Mutations in a minibinder against a YqaJ domain protein

The target was the YqaJ viral recombinase domain-containing protein from Nematostella vectensis.

Target sequence: MLYGIEEEPKAIALYEKCRNATVNESGLWVHADFPYLGASPDGLIFVDGKLDGIVEVKCLKILKTRTVKQLLDAASTELKATINQQCFKISDEKLVLRPTHAHYYQVQLQLLITNANYCDFVLHSGVGDPHIERIRKDERVQGEIIHHCYKIWKTVLVPEYFLMKVPRNLCPVIFNF

Starting minibinder: HLTESEKKAYKKMAKTIAEFYKKAGEIFKESKDPKEAREKYLKALKGMADKLLKLLAEFLAKQ

Predicted complex (target, then binder):
Amino acid sequence: MLYGIEEEPKAIALYEKCRNATVNESGLWVHADFPYLGASPDGLIFVDGKLDGIVEVKCLKILKTRTVKQLLDAASTELKATINQQCFKISDEKLVLRPTHAHYYQVQLQLLITNANYCDFVLHSGVGDPHIERIRKDERVQGEIIHHCYKIWKTVLVPEYFLMKVPRNLCPVIFNF
Amino acid sequence: HLTESEKKAYKKMAKTIAEFYKKAGEIFKESKDPKEAREKYLKALKGMADKLLKLLAEFLAKQ
């Protein structure tokens, strides 16, 4: 959509002002041990030449003309609909990404792949300050991710190697078991 | 031994990887410019990575 494409650079710039930070563009990151896993964060934050954090920006339509604070203060029906999609919950008067939602797992996967210390999950506002939640590695979720990454390796990739079922001139076909 | 949920999710991931390898082969057969081939390859690789990350995240969220 044109709104998200045009607004993302503005969202990054506003985030930089709010956090007094410099955000670098990101390329594709590939995990050292699971090379089928990759991530492209919306931005990177370096401190003393080392990757410190990553940035993920969401430009929600409900925030085009309002801030998260304004929506929370108004207790709006639109906010209830957003909460009913179960992406977020309200904790201590802040909007927080639910740890059971796929988006939270996406953030955790990016942290695993990049080995950054945190992800700033940024909800951009068209009219005011962004809402920022700093998400750090969740040891339980990291363990779940590693378990399944290793299981995919053993059950899909290793059997293909030993069985040699893929024709030489075709894409590898990883068989279900 | 895989659960039915694992079989379904891992099959989708395997298909995504296979589709990438097929597209990569097409890029290198069709492209005559090494820079253009590299750009198309990296774009396809990013597409695969984005799909796999979403598939794994969705699977984990349903556990």

All structures and outcomes described here are a model's predictions, plausible but not verified by experiment.

The first mutant carried Leu60Met, in the binder's second helix, where leucine lay against the target's Tyr105, Glu144, Ile145 and His148. The change is expected to make little difference. Methionine reached the same residues, suggesting that this site accepts either flexible, nonpolar side chain. The starting design remained the incumbent.

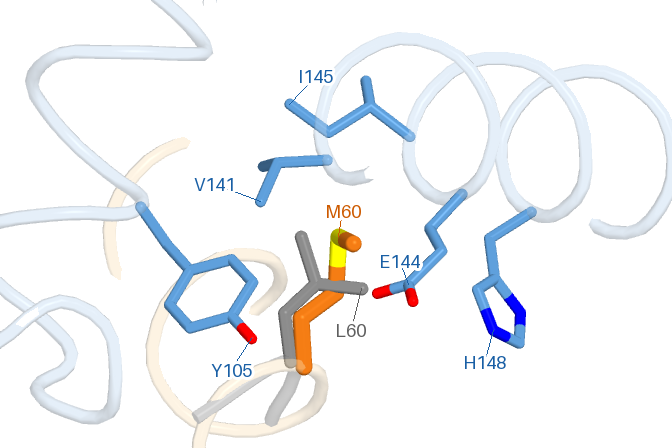
Leu60Met beside the target's Tyr105, Glu144, Ile145 and His148, with the old side chain in gray, the new one in orange and target residues in blue. Each close-up shows one of several predicted models, with close polar atoms joined by dashes; the description keeps to bonds found in a majority of the models.

Asp50Leu and Leu53Met came together in the same helix. Asp50 had no lasting contact with the target, while Leu53 touched its Ala39, Gln106 and Leu109. The pair is expected to help, and this mutant became the incumbent. The binder shifted, with Leu50 covering the target's Leu28, Ala39 and Ser40, and Met53 keeping Gln106 and Leu109. The binder's Lys46 replaced Leu45 against target Leu28, and Ala49 formed a backbone-to-backbone hydrogen bond with target Gly38. Replacing an idle charge with nonpolar contact plausibly contributed, though the mutations were not tested separately.

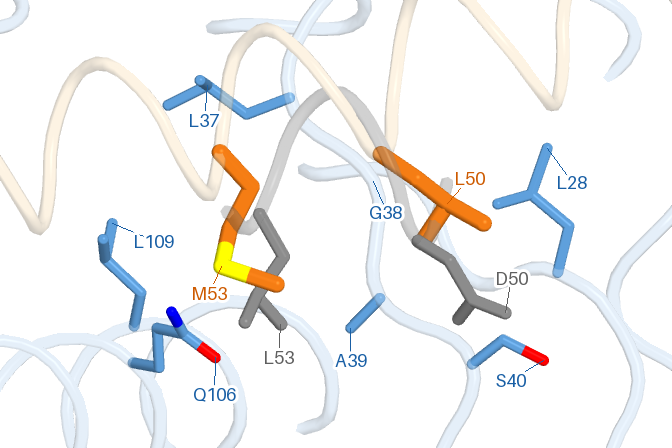
Asp50Leu and Leu53Met with the target's Leu28, Ala39, Ser40, Gln106 and Leu109.

Met53Ser and Phe59Thr replaced the side chains resting on the target's Gln106 and Leu109 and on its His148, respectively. Together they are expected to hurt badly. The binder moved, Ser53 hydrogen-bonded to the backbone of target Gly38, and Thr59 found no steady partner. The binder's Leu56 also came off target Leu109. One new hydrogen bond apparently could not repay the loss of two large nonpolar side chains.

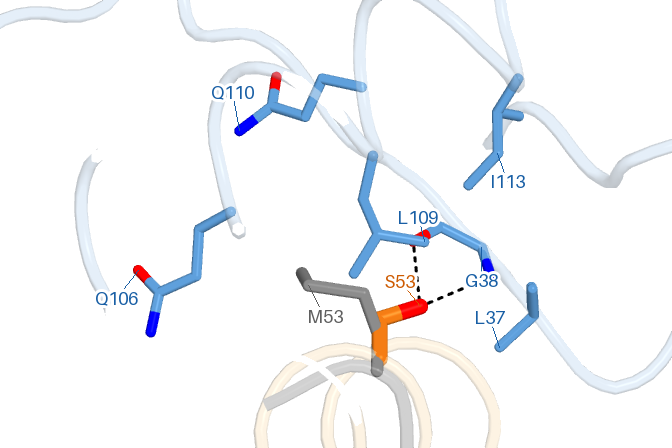
Met53Ser near the target's Gly38, Gln106 and Leu109.

The next mutant combined Lys46Ile and Leu50Val. Both original residues touched the target's Leu28, and Leu50 also reached Ala39 and Ser40. This combination is expected to hurt. Ile46 still met Leu28, but Val50 only grazed the target loop. Valine's shorter reach is a likely cause, although both new residues are also branched close to the backbone, which suits a helix less well.

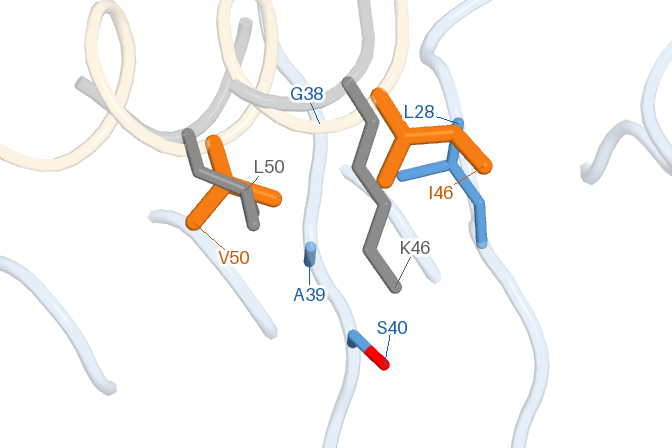
Lys46Ile and Leu50Val facing the target's Leu28, Gly38, Ala39 and Ser40.

Ala57Gln lengthened a side chain that sat against Tyr105 and Gln106 on a target helix. On its own, it is expected to hurt severely. The model could no longer place the binder with confidence, so no new contacts could be read. The two helices probably approach too closely here to admit glutamine.

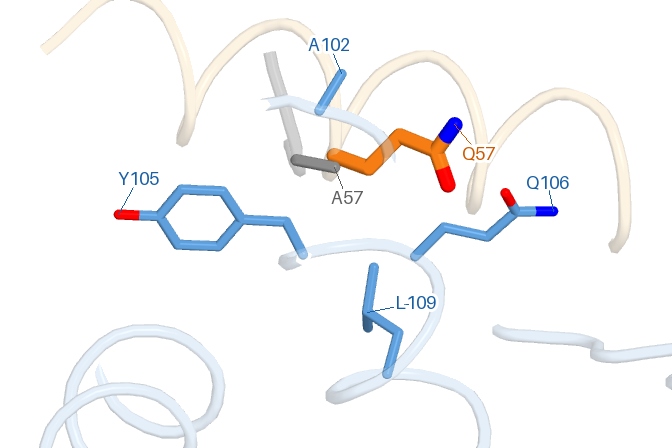
Ala57Gln beside the target's Ala102, Tyr105, Gln106 and Leu109.

Leu52Arg was paired with Leu60Pro. Leu52 had leaned on the target's Tyr36, and Leu60 on its Tyr105, Ile145 and His148. These mutations are expected to hurt greatly, and they too left no reliable binding arrangement. Proline lacks the backbone hydrogen a helix needs and may have distorted this one, but arginine's share of the damage is unknown.

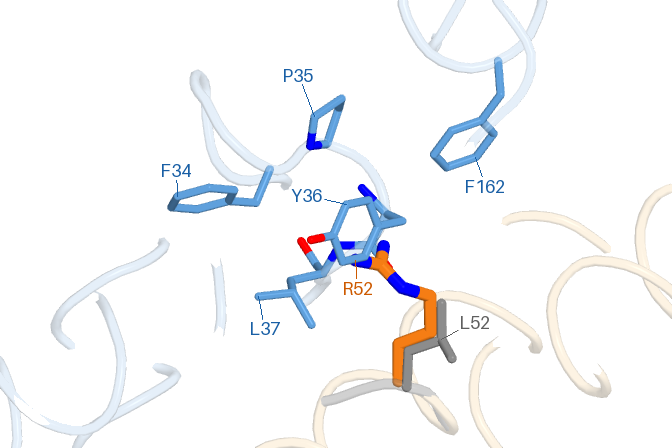
Leu52Arg, with the mutant laid onto the earlier design's pose, near the target's Pro35, Tyr36 and Leu37.

Ala57Thr put a short, branched side chain where alanine met the target's Tyr105 and Gln106. It is expected to hurt, though less than glutamine. Threonine kept those neighbors, but farther along the helix Ala49 lost its hydrogen bond to target Gly38, and Leu50 left target Leu28 and Ala39, which Met53 now touched. Even modest bulk at position 57 seemed to disturb how the helix was seated.

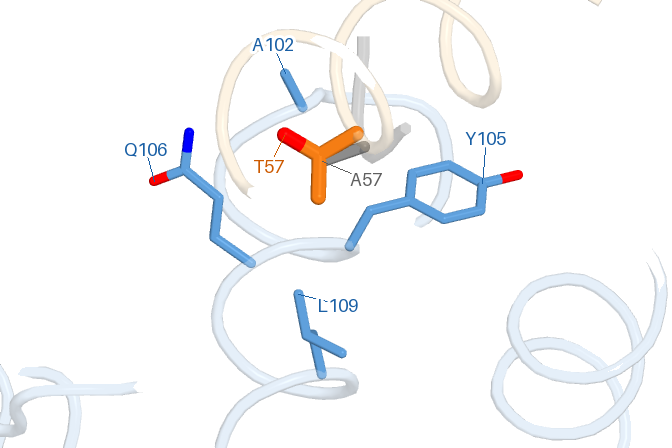
Ala57Thr against the target's Tyr105 and Gln106.

Ala49Leu and Lys62Ser followed. Ala49 engaged the target through its backbone bond with Gly38, whereas Lys62 had no regular partner. This mutant is expected to help, and it took over as the incumbent. Leu49 preserved the bond and added contact with the target's Tyr36, while the binder's Leu56 reached target Ile152. Ser62 stayed clear of the target, making leucine against the aromatic ring the likelier source of the gain, although neither mutation was tried alone.

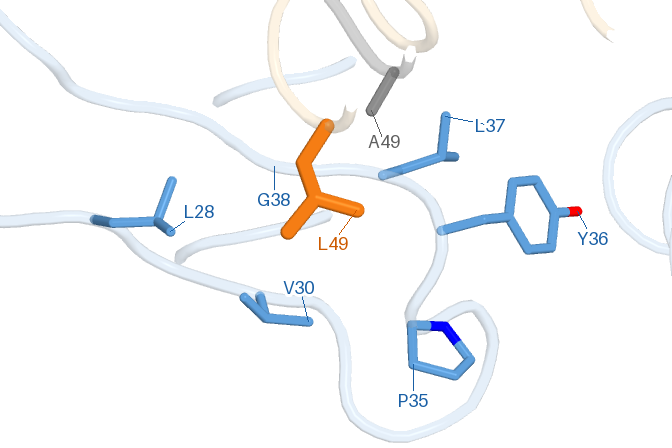
Ala49Leu beside the target's Leu28, Tyr36, Leu37 and Gly38.

Met53Asp and Leu60Ile altered the residue on the target's Gln106 and Leu109 and the one on its Tyr105, Ile145 and His148. The pairing is expected to hurt heavily. No trustworthy placement emerged. Burying a carboxylate beside Leu109 would be costly, and isoleucine's different branching may have added to the problem.

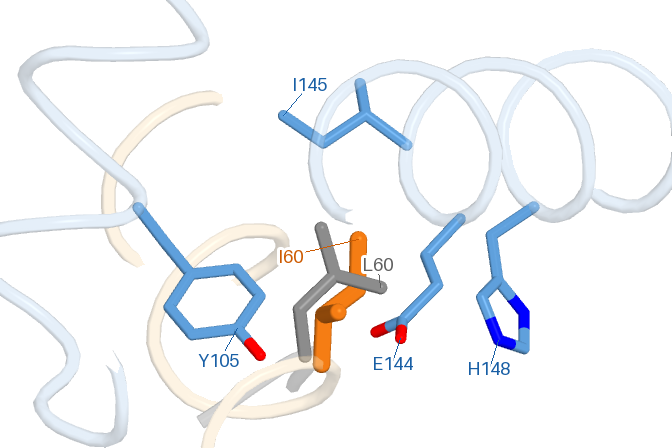
Leu60Ile with the target's Tyr105, Glu144, Ile145 and His148.

Leu50Glu placed an acid where leucine covered the target's Leu28, Ala39 and Ser40. This single mutation is expected to hurt. Glu50 hydrogen-bonded to Ser40, but the nonpolar packing vanished, as did the bond between binder Leu49 and target Gly38. With aspartate idle here earlier and valine falling short, the patch appeared to prefer a nonpolar side chain of leucine's reach.

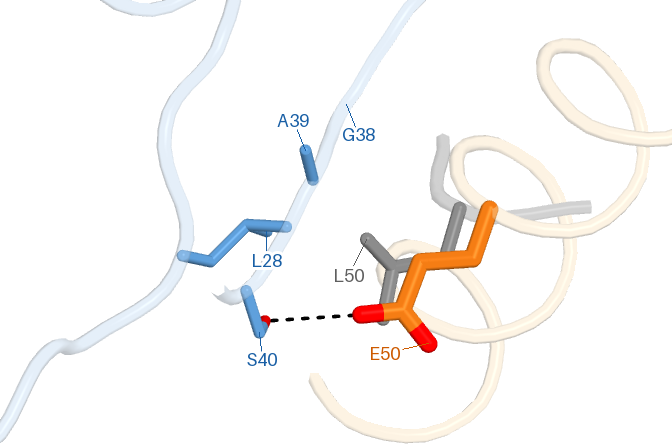
Leu50Glu beside the target's Leu28, Ala39 and Ser40.

Leu50Ala trimmed that same leucine, while Ala61Ser added a hydroxyl to the residue tucked against the target's His101, Ala102 and Tyr105. The two are expected to hurt considerably. Ser61 retained its neighbors, but Ala50 lost hold of the target. The binder's Leu49 settled against target Leu28 and Gly38 without its backbone bond, and Met53 left target Gln106. The missing leucine offered the clearer explanation, though a cost from serine could not be excluded.

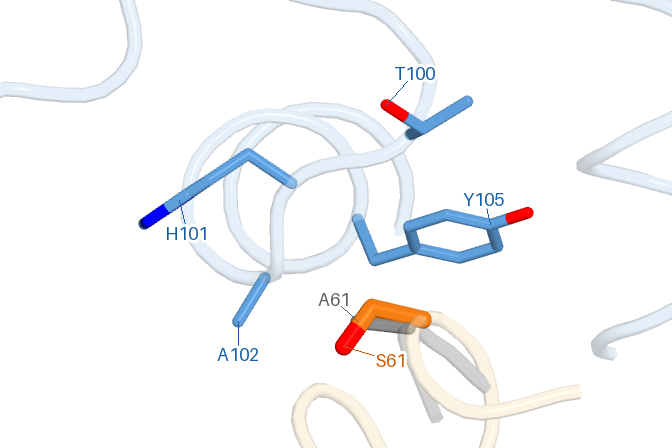
Ala61Ser near the target's His101, Ala102 and Tyr105.

Leu49Tyr and Ala57His introduced two rings. Leu49 had touched the target's Tyr36 and bonded to Gly38, and Ala57 had sat on its Tyr105 and Gln106. This mutant is expected to hurt a great deal. Tyr49 hydrogen-bonded to the target backbone at Tyr36 and Gly38, and His57 did so at Thr100. However, the binder shifted, and its first helix lost the packing of Glu6 on target His148 and Lys151 and of Tyr10 on Val156. The new bonds probably came from a poorer overall fit, consistent with the other enlargements at position 57.

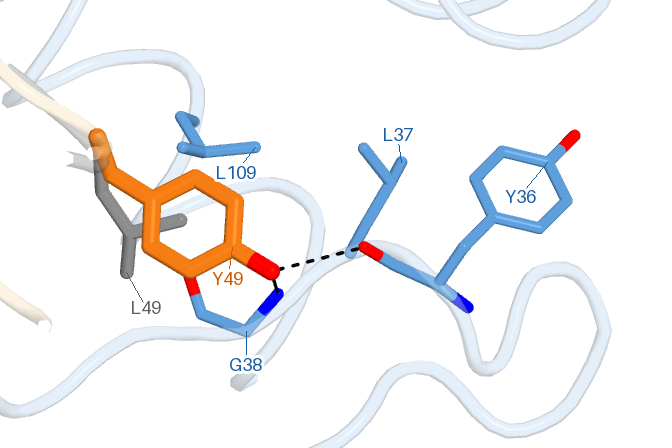
Leu49Tyr, with the old binder laid onto the new pose, beside the target's Tyr36, Leu37, Gly38 and Leu109.

Leu52Asn exchanged the leucine resting on the target's Tyr36 for a small amide. The substitution is expected to help, and it gave a new incumbent. Asn52 hydrogen-bonded to the backbone of Tyr36. The binder's Met13 now met that tyrosine, Ile17 reached target Leu157, and Leu49 added target Leu37, although Leu56 left Ile152. Asparagine likely satisfied an exposed backbone group in the loop while letting nearby nonpolar residues take over the packing.

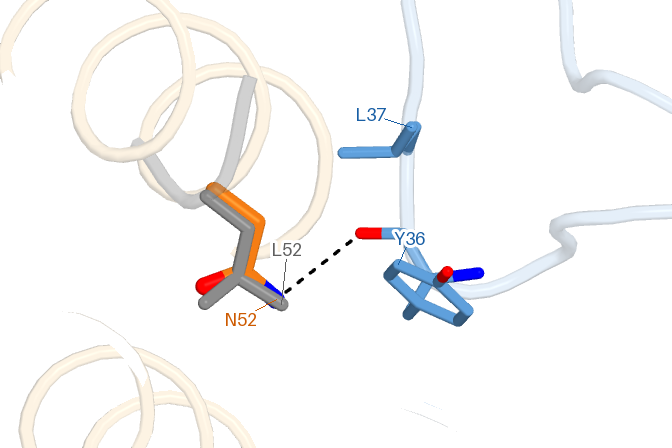
Leu52Asn beside the target's Tyr36 and Leu37.

Ala14Gly and Glu26Lys changed first-helix residues that had no consistent contact with the target. They are expected to leave binding about the same. Gly14 just brushed target Val156, Lys26 remained out of contact, and the binder's Leu49 picked up target Val30. Neither position seemed to bear much of the interface, and the incumbent stayed.

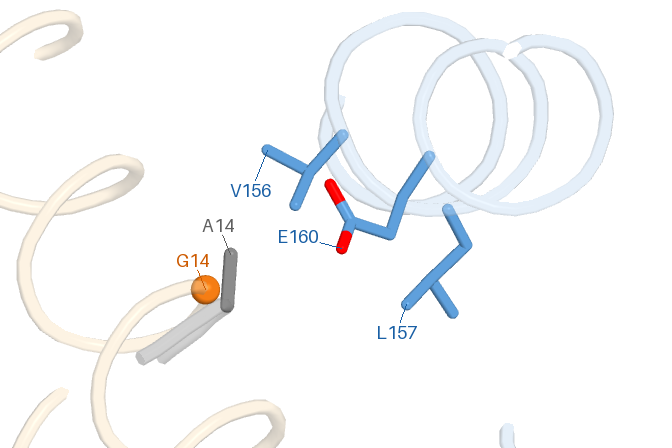
Ala14Gly near the target's Val156, Leu157 and Glu160.

Lys11Gln removed a charge from another first-helix residue with no steady target partner. No appreciable effect is expected. Gln11 was equally unengaged, which probably explains the tolerance, and the loss of contact between binder Ala61 and target His101 carried no evident cost.

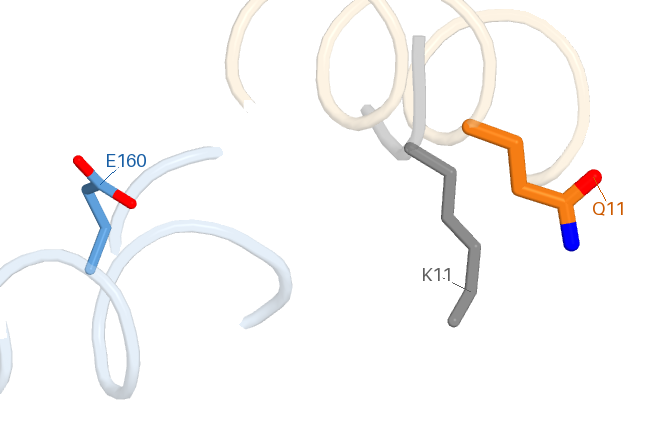
Lys11Gln with the target's Glu160.

Leu2Ile and Ala14Gln were tried together. Leu2, in the binder's opening loop, touched the target's Lys151 and Thr155, while Ala14 stood free of the target. The pair is expected to be roughly neutral. Ile2 kept only Thr155, and Gln14 reached target Val156. The loss and gain may have cancelled, or both may simply have been minor.

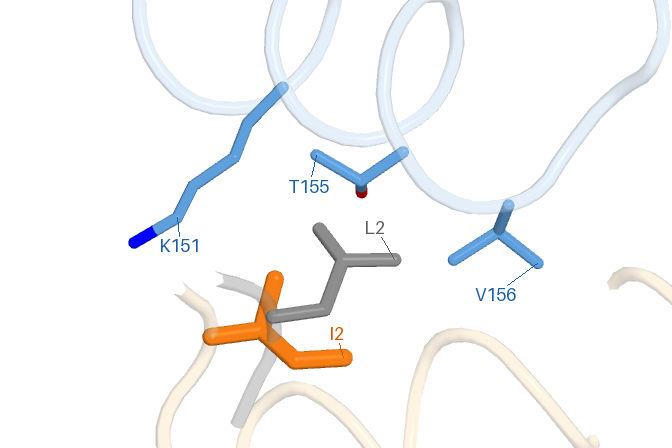
Leu2Ile beside the target's Lys151, Thr155 and Val156.

Glu26Lys returned, now with Gly47Ala in the second helix. Neither original residue made sustained contact with the target. These mutations are expected neither to help nor to hurt. Both replacements stayed off the interface, and alanine's greater preference for helices brought no visible benefit.

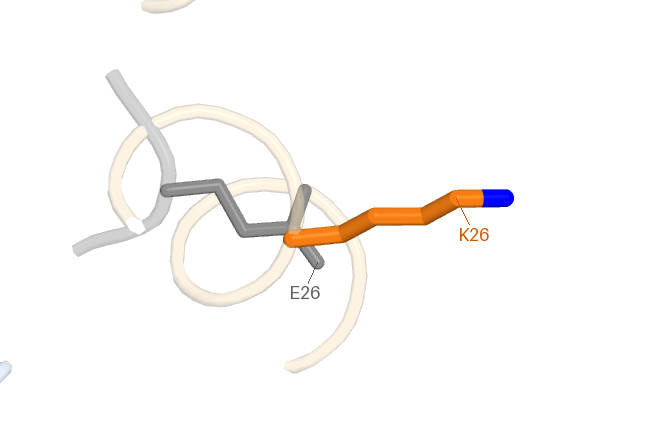
Glu26Lys, with no target residue close enough to be drawn.

Phe59Ile and Leu60Val shrank adjacent residues that shared the target's His148, with Leu60 also touching Tyr105, Glu144 and Ile145. The double mutation is expected to hurt. Ile59 hardly reached His148, and Val60 kept only Tyr105 and Glu144. As the binder moved, Lys46 formed a salt bridge with target Asp42, but Met13 and Leu49 both left target Tyr36. Shorter, branched side chains probably underfilled the space around Ile145 and His148, where the longer methionine had been tolerated at position 60.

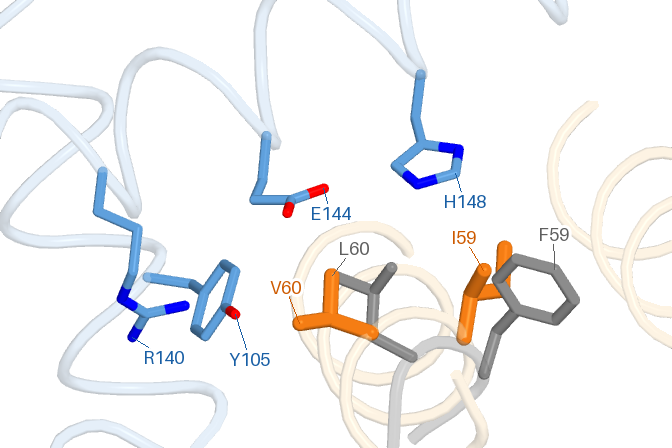
Phe59Ile and Leu60Val, with the old binder laid onto the new pose, near the target's Tyr105, Glu144 and His148.

His1Asn and Thr16Gly changed the terminal residue, which only skimmed the target's Lys151, and a first-helix residue with no stable contact. They are expected to change little. The backbone of Asn1 hydrogen-bonded to Lys151, Gly16 remained unengaged, and the binder's Tyr21 touched target Val166. A bond at a mobile chain end may be worth little, and the incumbent was retained.

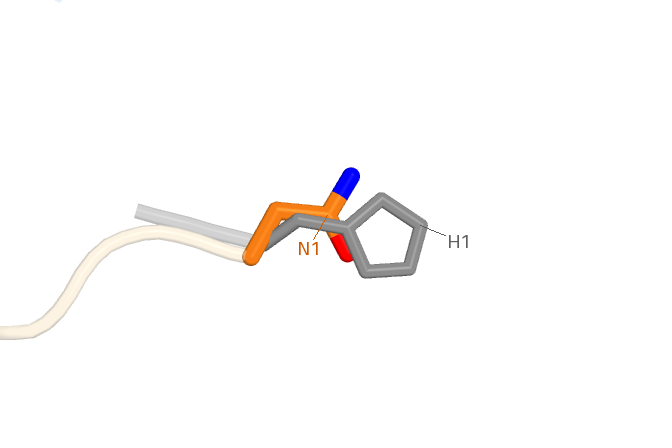
His1Asn, with no target residue near enough to be drawn.

The best design overall was therefore the Leu52Asn mutant, carrying Ala49Leu, Asp50Leu, Leu52Asn, Leu53Met and Lys62Ser. Its interface was modelled with confidence, and these mutations together are expected to help greatly relative to the starting design.

Final minibinder: HLTESEKKAYKKMAKTIAEFYKKAGEIFKESKDPKEAREKYLKALKGMLLKNMKLLAEFLASQ

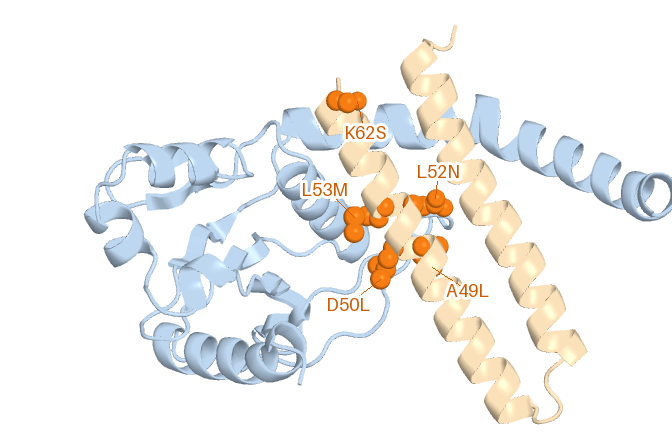
The whole final complex, with the target in pale blue, the binder in pale orange and side chains that differ from the start as orange spheres.

The predictions favor a binder whose second helix lies closely along the target's Tyr36 to Ser40 loop and the helix bearing Tyr105, Gln106 and Leu109. Against the loop, they favor leucines at binder positions 49 and 50, an intact backbone bond from 49 to target Gly38, and asparagine at 52 to bond with the backbone of Tyr36. Farther along, they favor substantial nonpolar side chains: methionine or leucine at 53 and leucine at 56 against target Leu109, phenylalanine at 59 on His148, and leucine or methionine at 60 among Tyr105, Ile145 and His148. Alanine suits the tight fit at 57 and was also retained at 61.

On the first helix, the favored design keeps Glu6 in a salt bridge with target Lys151, Tyr10 hydrogen-bonded to His148, and Met13 and Ile17 on Tyr36, Ile152 and Leu157, though none of these binder residues was varied. Binder positions 1, 2, 11, 14, 16, 26 and 47 tolerated the changes tried. The predictions argue against anything larger than alanine at 57 and against an acid at 50. With less certainty, because the mutations came in pairs, they disfavor short side chains at 50, small polar or charged ones at 53, proline at 60, and branching near the backbone at 59 and 60. New hydrogen bonds were favorable only where the surrounding nonpolar packing largely survived.